Nanobody variants against a DUF3795 domain-containing protein

The site on this bacterial DUF3795 domain-containing protein is a mostly helical surface where acidic side chains and a lysine lie among methionines, a valine and a phenylalanine. A binder has to cover the nonpolar parts while leaving the neighboring charges either in water or paired with a suitable partner. All structures and outcomes here come from computed models of the complex, and none is measured.

Target sequence: MNMIGVCGDNCSCCPRYLATQARSLEELEKVKELWVRLGLRDRDFSVHNLACSGCTPKNTCAYSKIRDCAYEKGIDNCGLCQEYPCESIMVVFEKSMDLKSKASDVCSPEEIEVLDKAFFSKEKNLDQVRSNTK

Starting nanobody (VHH) sequence: QLQLVESGGGLVQAGGSLRLSCTASGFTINMGWFRQGPGKEREFVASISYLGLFTYYADSVKGRFTISRDNAKNTLYLQMNSLKSEDTAVYYCATARRFRRRAVKPEEYDYWGKGTRVTVSS

In silico complex, binder last:
Amino acid sequence: MNMIGVCGDNCSCCPRYLATQARSLEELEKVKELWVRLGLRDRDFSVHNLACSGCTPKNTCAYSKIRDCAYEKGIDNCGLCQEYPCESIMVVFEKSMDLKSKASDVCSPEEIEVLDKAFFSKEKNLDQVRSNTK
Amino acid sequence: QLQLVESGGGLVQAGGSLRLSCTASGFTINMGWFRQGPGKEREFVASISYLGLFTYYADSVKGRFTISRDNAKNTLYLQMNSLKSEDTAVYYCATARRFRRRAVKPEEYDYWGKGTRVTVSS
Repeated sequence: MNMIGVCGDNCSCCPRYLATQARSLEELEKVKELWVRLGLRDRDFSVHNLACSGCTPKNTCAYSKIRDCAYEKGIDNCGLCQEYPCESIMVVFEKSMDLKSKASDVCSPEEIEVLDKAFFSKEKNLDQVRSNTK
Repeated sequence: QLQLVESGGGLVQAGGSLRLSCTASGFTINMGWFRQGPGKEREFVASISYLGLFTYYADSVKGRFTISRDNAKNTLYLQMNSLKSEDTAVYYCATARRFRRRAVKPEEYDYWGKGTRVTVSS
């Protein structure tokens, strides 16, 4: 069962979410190393702040504005929003694709496959959520 | 309904410069410039994403033309330098309501302006 977050990420495949559900500091350290290579975090960043239990207001997230918006509207993700696709989500999609274009320089093919499923399929996933909703 | 209004076209000597503008009446995502010369099909000139993180140019204009946008003014620009007679065309502004990393095909655009004429004299 795919669990699609507010921004369209697939939490069922997300390294942060999976490491948190497994309660594994070792797996969170692997996520931190990957995030550092991607330029998303400094090496001084506390690995405990990478834990992710889902799209809650307290979770550290680069896209907190759309997450807060979905929370206030009582919807699970932006694909369920009447205004989809809005300005805010389109900005998120563009930033996500920019990161994807940089990831090939610093990630193995295996890492790219994981990131693509979990992290770089936002628009595709939200479009599918919307098409499944009646 | 979203409207796109181009301006800045005119007559210019070869080697000269011209700046086109296109003002949108509402929110736009990808924006692009296309052109249609005499007896030719409409062709891609340049495109830019909303944040400007992705820009593309046709090979024929690369290095001479610069696409930019000012989202606060809902305005798209095309700076055209080192103009050649083959740049003579009607230039069209176009926009899409969906993000596409590489938006270089006419069918990827939902709304079109009426065009502004550029004539490059030899």

Residues are numbered sequentially along each chain, without an antibody numbering scheme. In the starting model, the binder's S49, Y50, L51, L53 and F54, in and around CDR2, gather at target E94. From CDR1, F27 touches target E87 and I29 touches target M90. From CDR3, R98 reaches target P85, E123 and D127, while F99 lies against target F93, E94 and M97. Each variant is compared with its parent, the best design up to that point.

L51N changes a binder leucine that rests against target E94 and K95 and makes a backbone hydrogen bond to E94. The variant is predicted to bind far worse, and the starting design remains the parent. No reliable bound arrangement emerges. Asparagine is near leucine in size but polar, so it probably covers the aliphatic stems of those charged residues poorly.

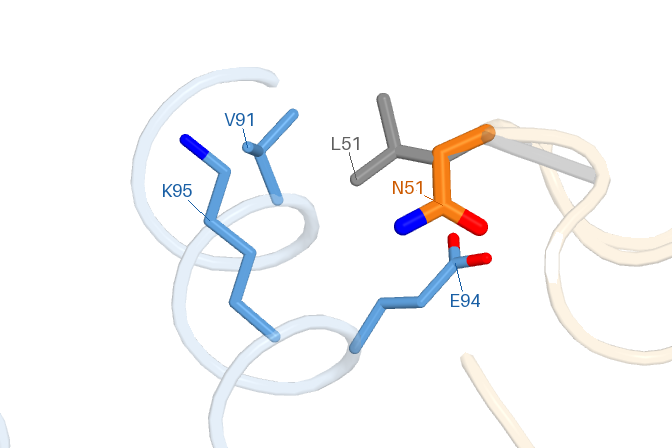
L51N is laid onto the parent's pose beside target V91, E94 and K95, with the old side chain in gray, the new one in orange and target residues in blue. The close-ups each come from a single predicted structure, whose polar contacts are dashed; the text goes by what most predictions agree on, which may be fewer bonds.

L53Y replaces another CDR2 leucine, which touches target E94 and D98 and also bonds to E94 through its backbone. Computed binding goes up, and L53Y is carried forward. The tyrosine keeps those contacts and adds target K95, while binder R98 gains a contact with target M90. A side chain with an uncharged polar group may suit this charged stretch better than a purely nonpolar one.

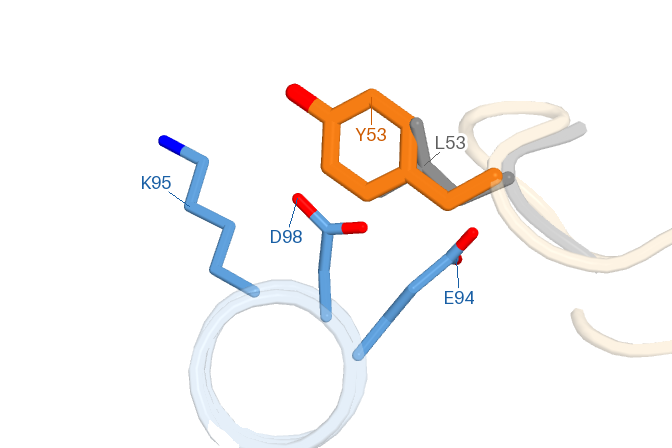
L53Y is shown with target E94, K95 and D98.

Y50W enlarges a binder ring that, in the new parent, lies against target E87 and V91, with a hydrogen bond to E87 and a backbone hydrogen bond to target E94. The mutation is predicted to diminish binding and is set aside. Tryptophan retains V91 and the backbone bond but loses E87, and binder R98 no longer touches target M90. The broad, rigid indole may be harder to fit beside the helix.

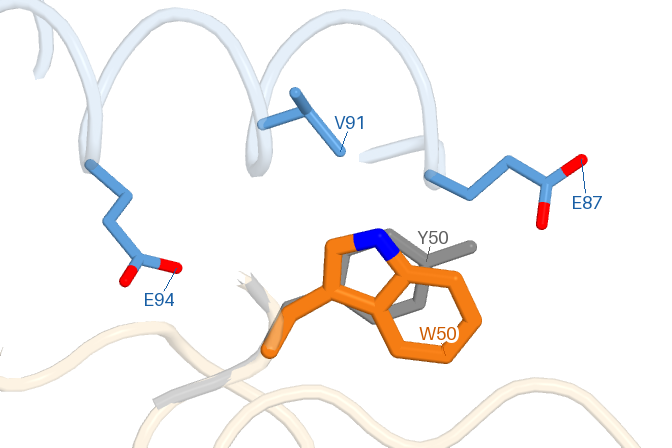
Y50W is shown with target E87, V91 and E94.

L51W puts a large aromatic group in place of the binder leucine, which now contacts target V91 as well as E94 and K95. Computed binding goes down sharply, so leucine stays. The model cannot place this variant on the target with confidence. Nonpolar character alone is apparently insufficient here, and the indole probably exceeds the available space.

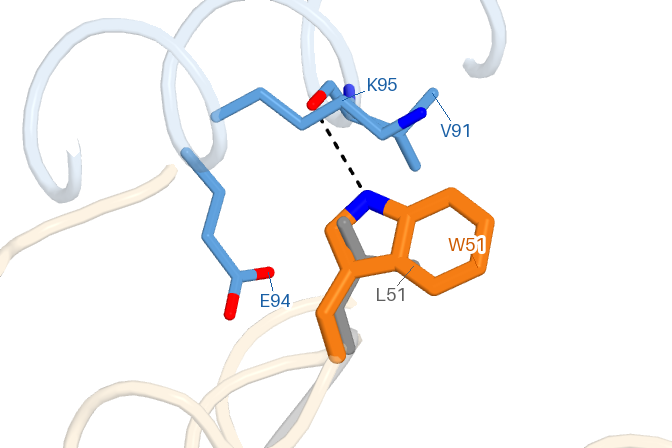
L51W is shown with target V91, E94 and K95.

Y50G removes the binder side chain that meets target E87 and V91. This variant is predicted to bind much worse than the parent and is dropped. Its placement is too uncertain for contacts to be read. Glycine could in principle keep the backbone bond to target E94, but it offers no side chain to the helix and may loosen the loop that presents that bond.

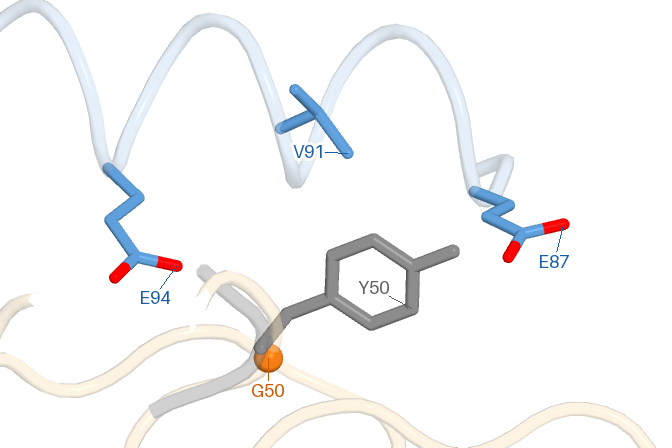
Y50G is laid onto the parent's pose beside target E87, V91 and E94.

R98L alters the CDR3 arginine that leans on target P85 and M90 and forms salt bridges with target E123 and D127. The mutation is predicted to diminish binding greatly, and arginine is retained. No dependable complex is obtained. Leucine could supply nonpolar contact, but it has neither the charge nor the reach to pair with the two carboxylates, which likely explains the loss.

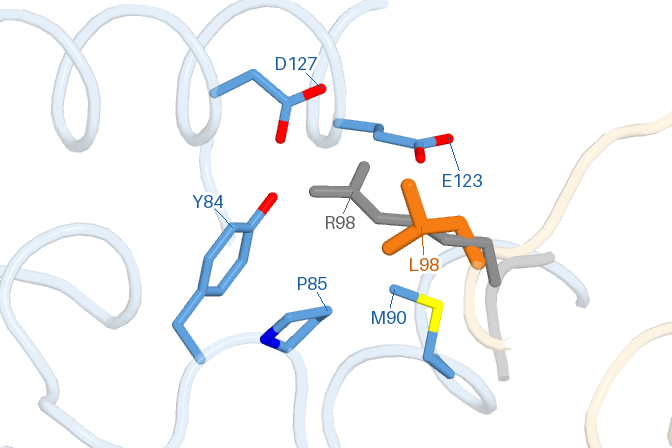
R98L is shown with target Y84, P85, M90, E123 and D127.

T55I changes a binder residue at the end of CDR2 that has no consistent contact with the target. The variant is predicted to bind better, making L53Y/T55I the parent. Isoleucine makes no consistent contact either. Elsewhere, binder Y50 loses its hydrogen bond to target E87, and binder R98 loses its contact with target M90. The contacts do not explain the gain, though an effect on the loop's own conformation is possible.

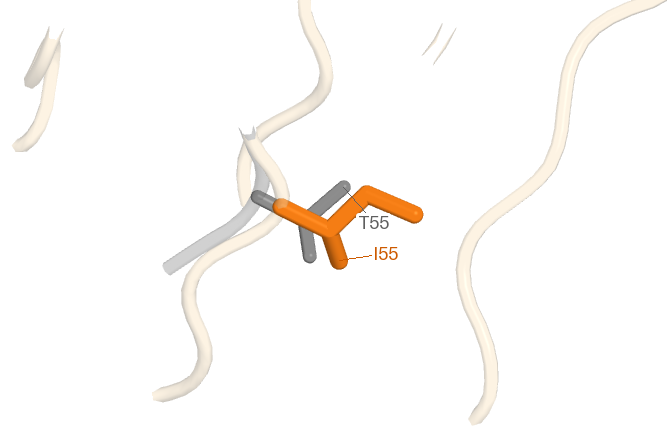
T55I is shown with no target residue near enough to be drawn.

Y50R introduces a positive charge where the binder tyrosine now touches target V91 and holds its backbone bond to target E94. Computed binding is essentially unchanged, and the parent keeps tyrosine. Arginine preserves the backbone bond and exchanges the V91 contact for a salt bridge with target E87, which binder I29 now touches too. The new interactions plausibly offset the lost one, suggesting two comparable ways to engage this part of the helix.

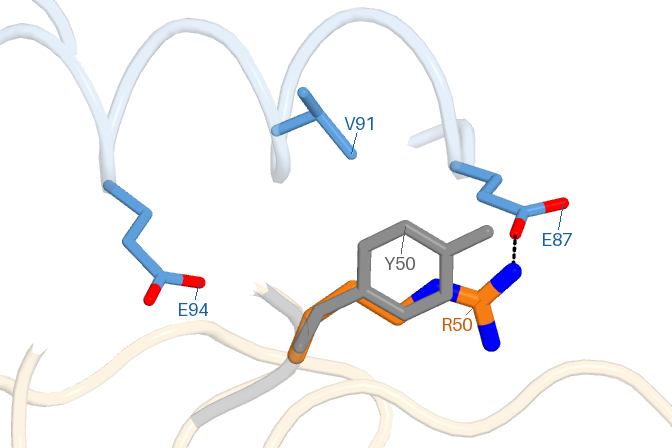
Y50R is shown with target E87, V91 and E94.

S49K lengthens a small binder residue that sits against target E94 and hydrogen bonds to it. Computed binding falls steeply, and the mutation is not kept. The model finds no convincing way to dock the variant. Although lysine complements glutamate in charge, it is probably too long for a position where serine already reaches E94, and it may disturb the surrounding backbone bonds.

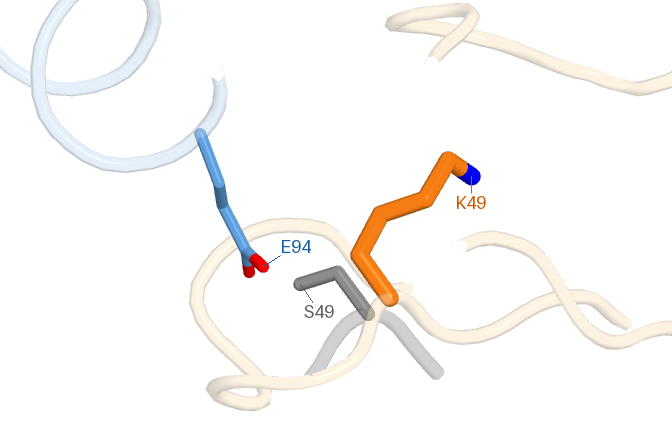
S49K is shown with target E94.

F54M substitutes a flexible chain for the binder ring that covers target E94, M97 and D98. The variant is predicted to bind about as well as the parent, which stays in place. Methionine touches the same residues, and binder R101 picks up a contact with target M97. Aromaticity therefore seems dispensable if a nonpolar side chain can reach and conform to this surface.

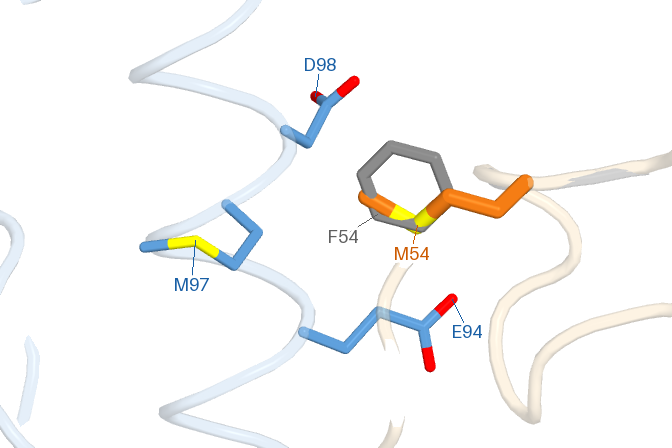
F54M is shown with target E94, M97 and D98.

Y53D places an acid at the binder position that contacts target E94, K95 and D98 and bonds to E94 through its backbone. The mutation is predicted to diminish binding severely, so tyrosine remains. There is no trustworthy pose to inspect. Repulsion from target E94 and D98 is the likely cause, outweighing any attraction to K95.

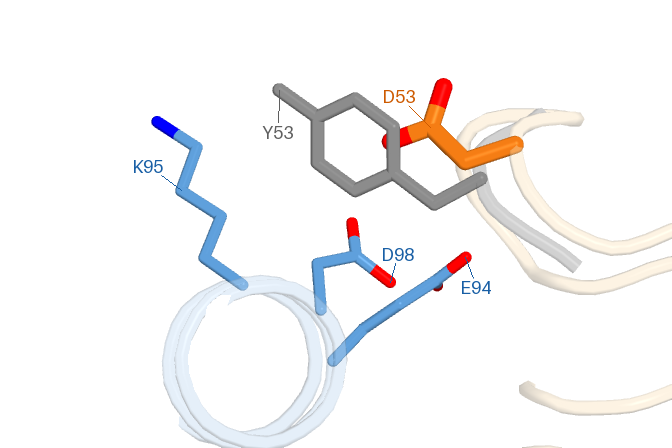
Y53D is shown with target E94, K95 and D98.

R98N puts a neutral amide in place of the binder arginine, which still touches target P85 and pairs with E123 and D127. Computed binding goes down by a wide margin, and the parent is unchanged. The bound geometry is left uncertain. Since asparagine and leucine both fare poorly, the position appears to need length and positive charge, though these variants do not separate the two properties.

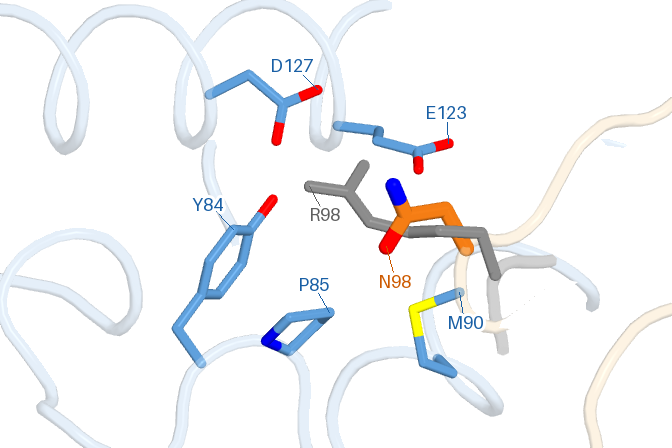
R98N is shown with target Y84, P85, M90, E123 and D127.

F54Q brings a polar side chain to the binder position lying over target E94, M97 and D98. The variant is predicted to bind far worse and is discarded. Glutamine makes no lasting contact with the target, and binder S49 loses its close packing against target E94. Glutamine resembles methionine in length and flexibility, so the contrast points to polarity: its amide may be better satisfied in water than against target M97.

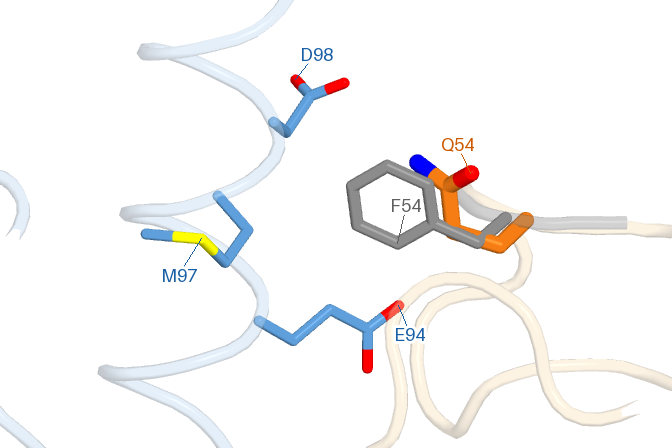
F54Q is shown with target E94, M97 and D98.

F54I exchanges the same ring, with its contacts to target E94, M97 and D98, for a branched aliphatic group. Computed binding drops heavily, and phenylalanine stays. Isoleucine only grazes target E94 and M97, while binder Y53 loses its contact with target K95. Being shorter and branched next to the backbone, it probably cannot extend across the surface that phenylalanine and methionine cover.

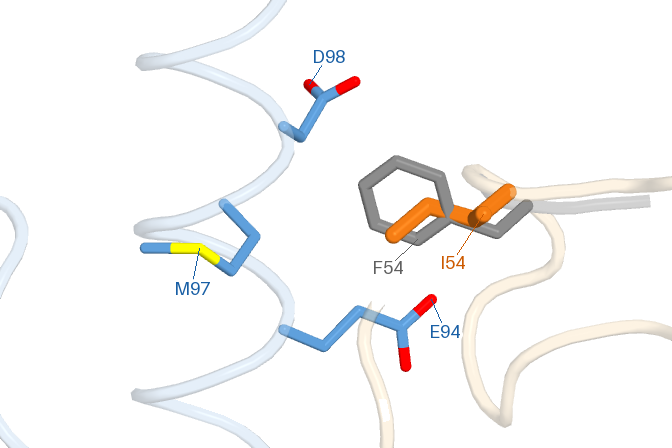
F54I is shown with target E94, M97 and D98.

Y53N sets a small amide where the binder tyrosine meets target E94, K95 and D98. Predicted binding holds roughly level, and the parent retains tyrosine. Asparagine keeps the backbone bond to target E94, but its packing is limited to target D98. The ring and its K95 contact thus seem optional. Because asparagine and aspartate are so alike in shape, this result also supports charge as the trouble with Y53D.

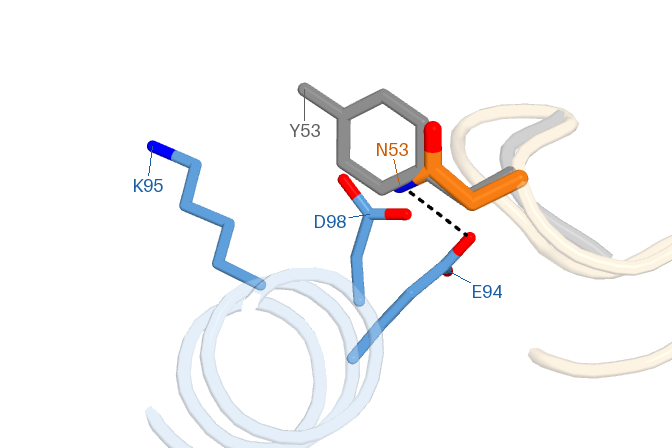
Y53N is shown with target E94, K95 and D98.

F54Y adds a hydroxyl to the binder ring resting on target E94, M97 and D98. The variant is predicted to bind much worse and is not carried forward. It has no well-defined position on the target. The ring tip may lie where a hydroxyl has too little room or lacks a hydrogen-bond partner, consistent with a preference for a well-fitted nonpolar group.

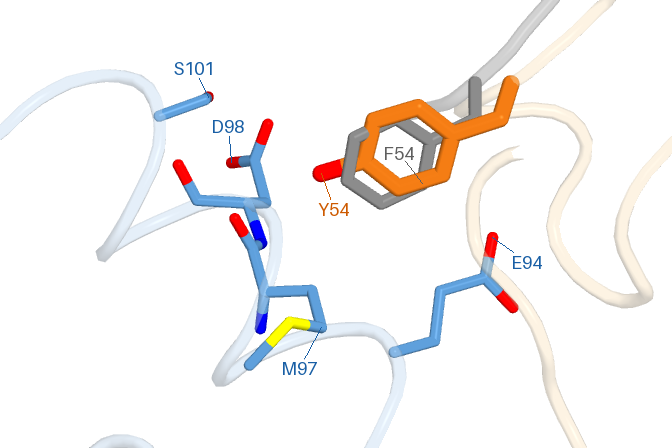
F54Y is shown with target E94, M97, D98 and S101.

L51I moves the branch point of the binder side chain that contacts target V91, E94 and K95. The mutation is predicted to diminish binding greatly, leaving leucine in the parent. The modelled complex is too uncertain to show new contacts. With size and hydrophobicity nearly constant, shape is the likely issue, and branching beside the backbone may disturb both the packing and the backbone bond to target E94.

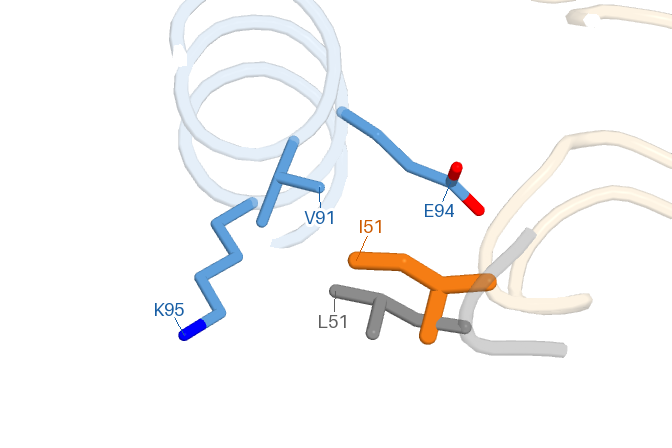
L51I is shown with target V91, E94 and K95.

A96P changes a binder alanine near the start of CDR3 that makes no persistent target contact. The mutation is predicted to boost binding and joins L53Y/T55I. Proline likewise has no persistent contact, so the interface offers no direct explanation. Its restricted backbone may help hold the loop that presents binder R98 and F99.

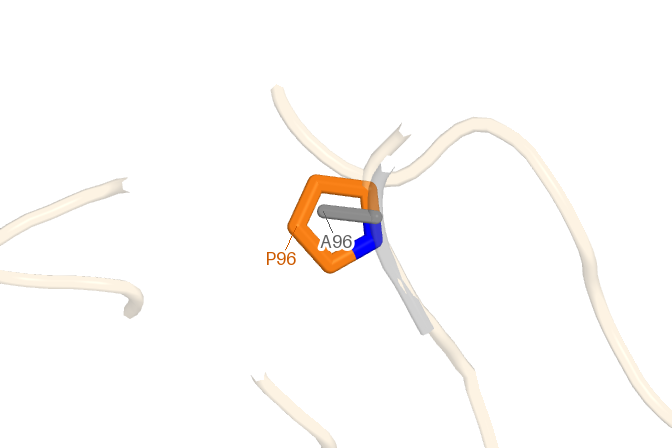
A96P is shown with no target residue near enough to be drawn.

The best design of the series is L53Y/T55I/A96P. It is predicted to bind far better than the starting nanobody, and its interface is modelled with confidence.

Final sequence: QLQLVESGGGLVQAGGSLRLSCTASGFTINMGWFRQGPGKEREFVASISYLGYFIYYADSVKGRFTISRDNAKNTLYLQMNSLKSEDTAVYYCATPRRFRRRAVKPEEYDYWGKGTRVTVSS

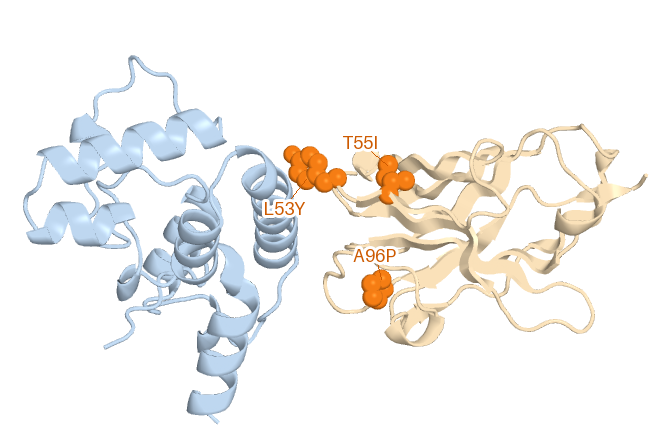
The whole final complex is shown with the target in pale blue, the binder in pale orange and the side chains that differ from the start as orange spheres.

The predictions favor a binder built around target E94, which in the final design takes hydrogen bonds from binder S49 and from the backbone of Y50, L51, G52 and Y53. Within that binder loop, they favor a small serine over lysine at 49, and leucine at 51, where polar, bulkier and differently branched replacements all fare badly. Position 54 is best served by a nonpolar side chain with reach, either phenylalanine or methionine, while glutamine, isoleucine and tyrosine are strongly disfavored. There is more freedom at 50, where tyrosine and arginine are comparable but tryptophan and especially glycine lose ground. At 53, the neutral polar side chains of tyrosine and asparagine both serve, and a negative charge is the thing to avoid.

Outside that loop, the predictions favor keeping the long, positive binder R98 opposite target E123 and D127. Binder F27, I29 and F99 cover the helix between target E87 and M97 in the final model, although no variant tests them. Isoleucine at binder position 55 and proline at 96 each raise computed binding without a steady contact of their own, so the residues that flank the contacting ones also deserve attention.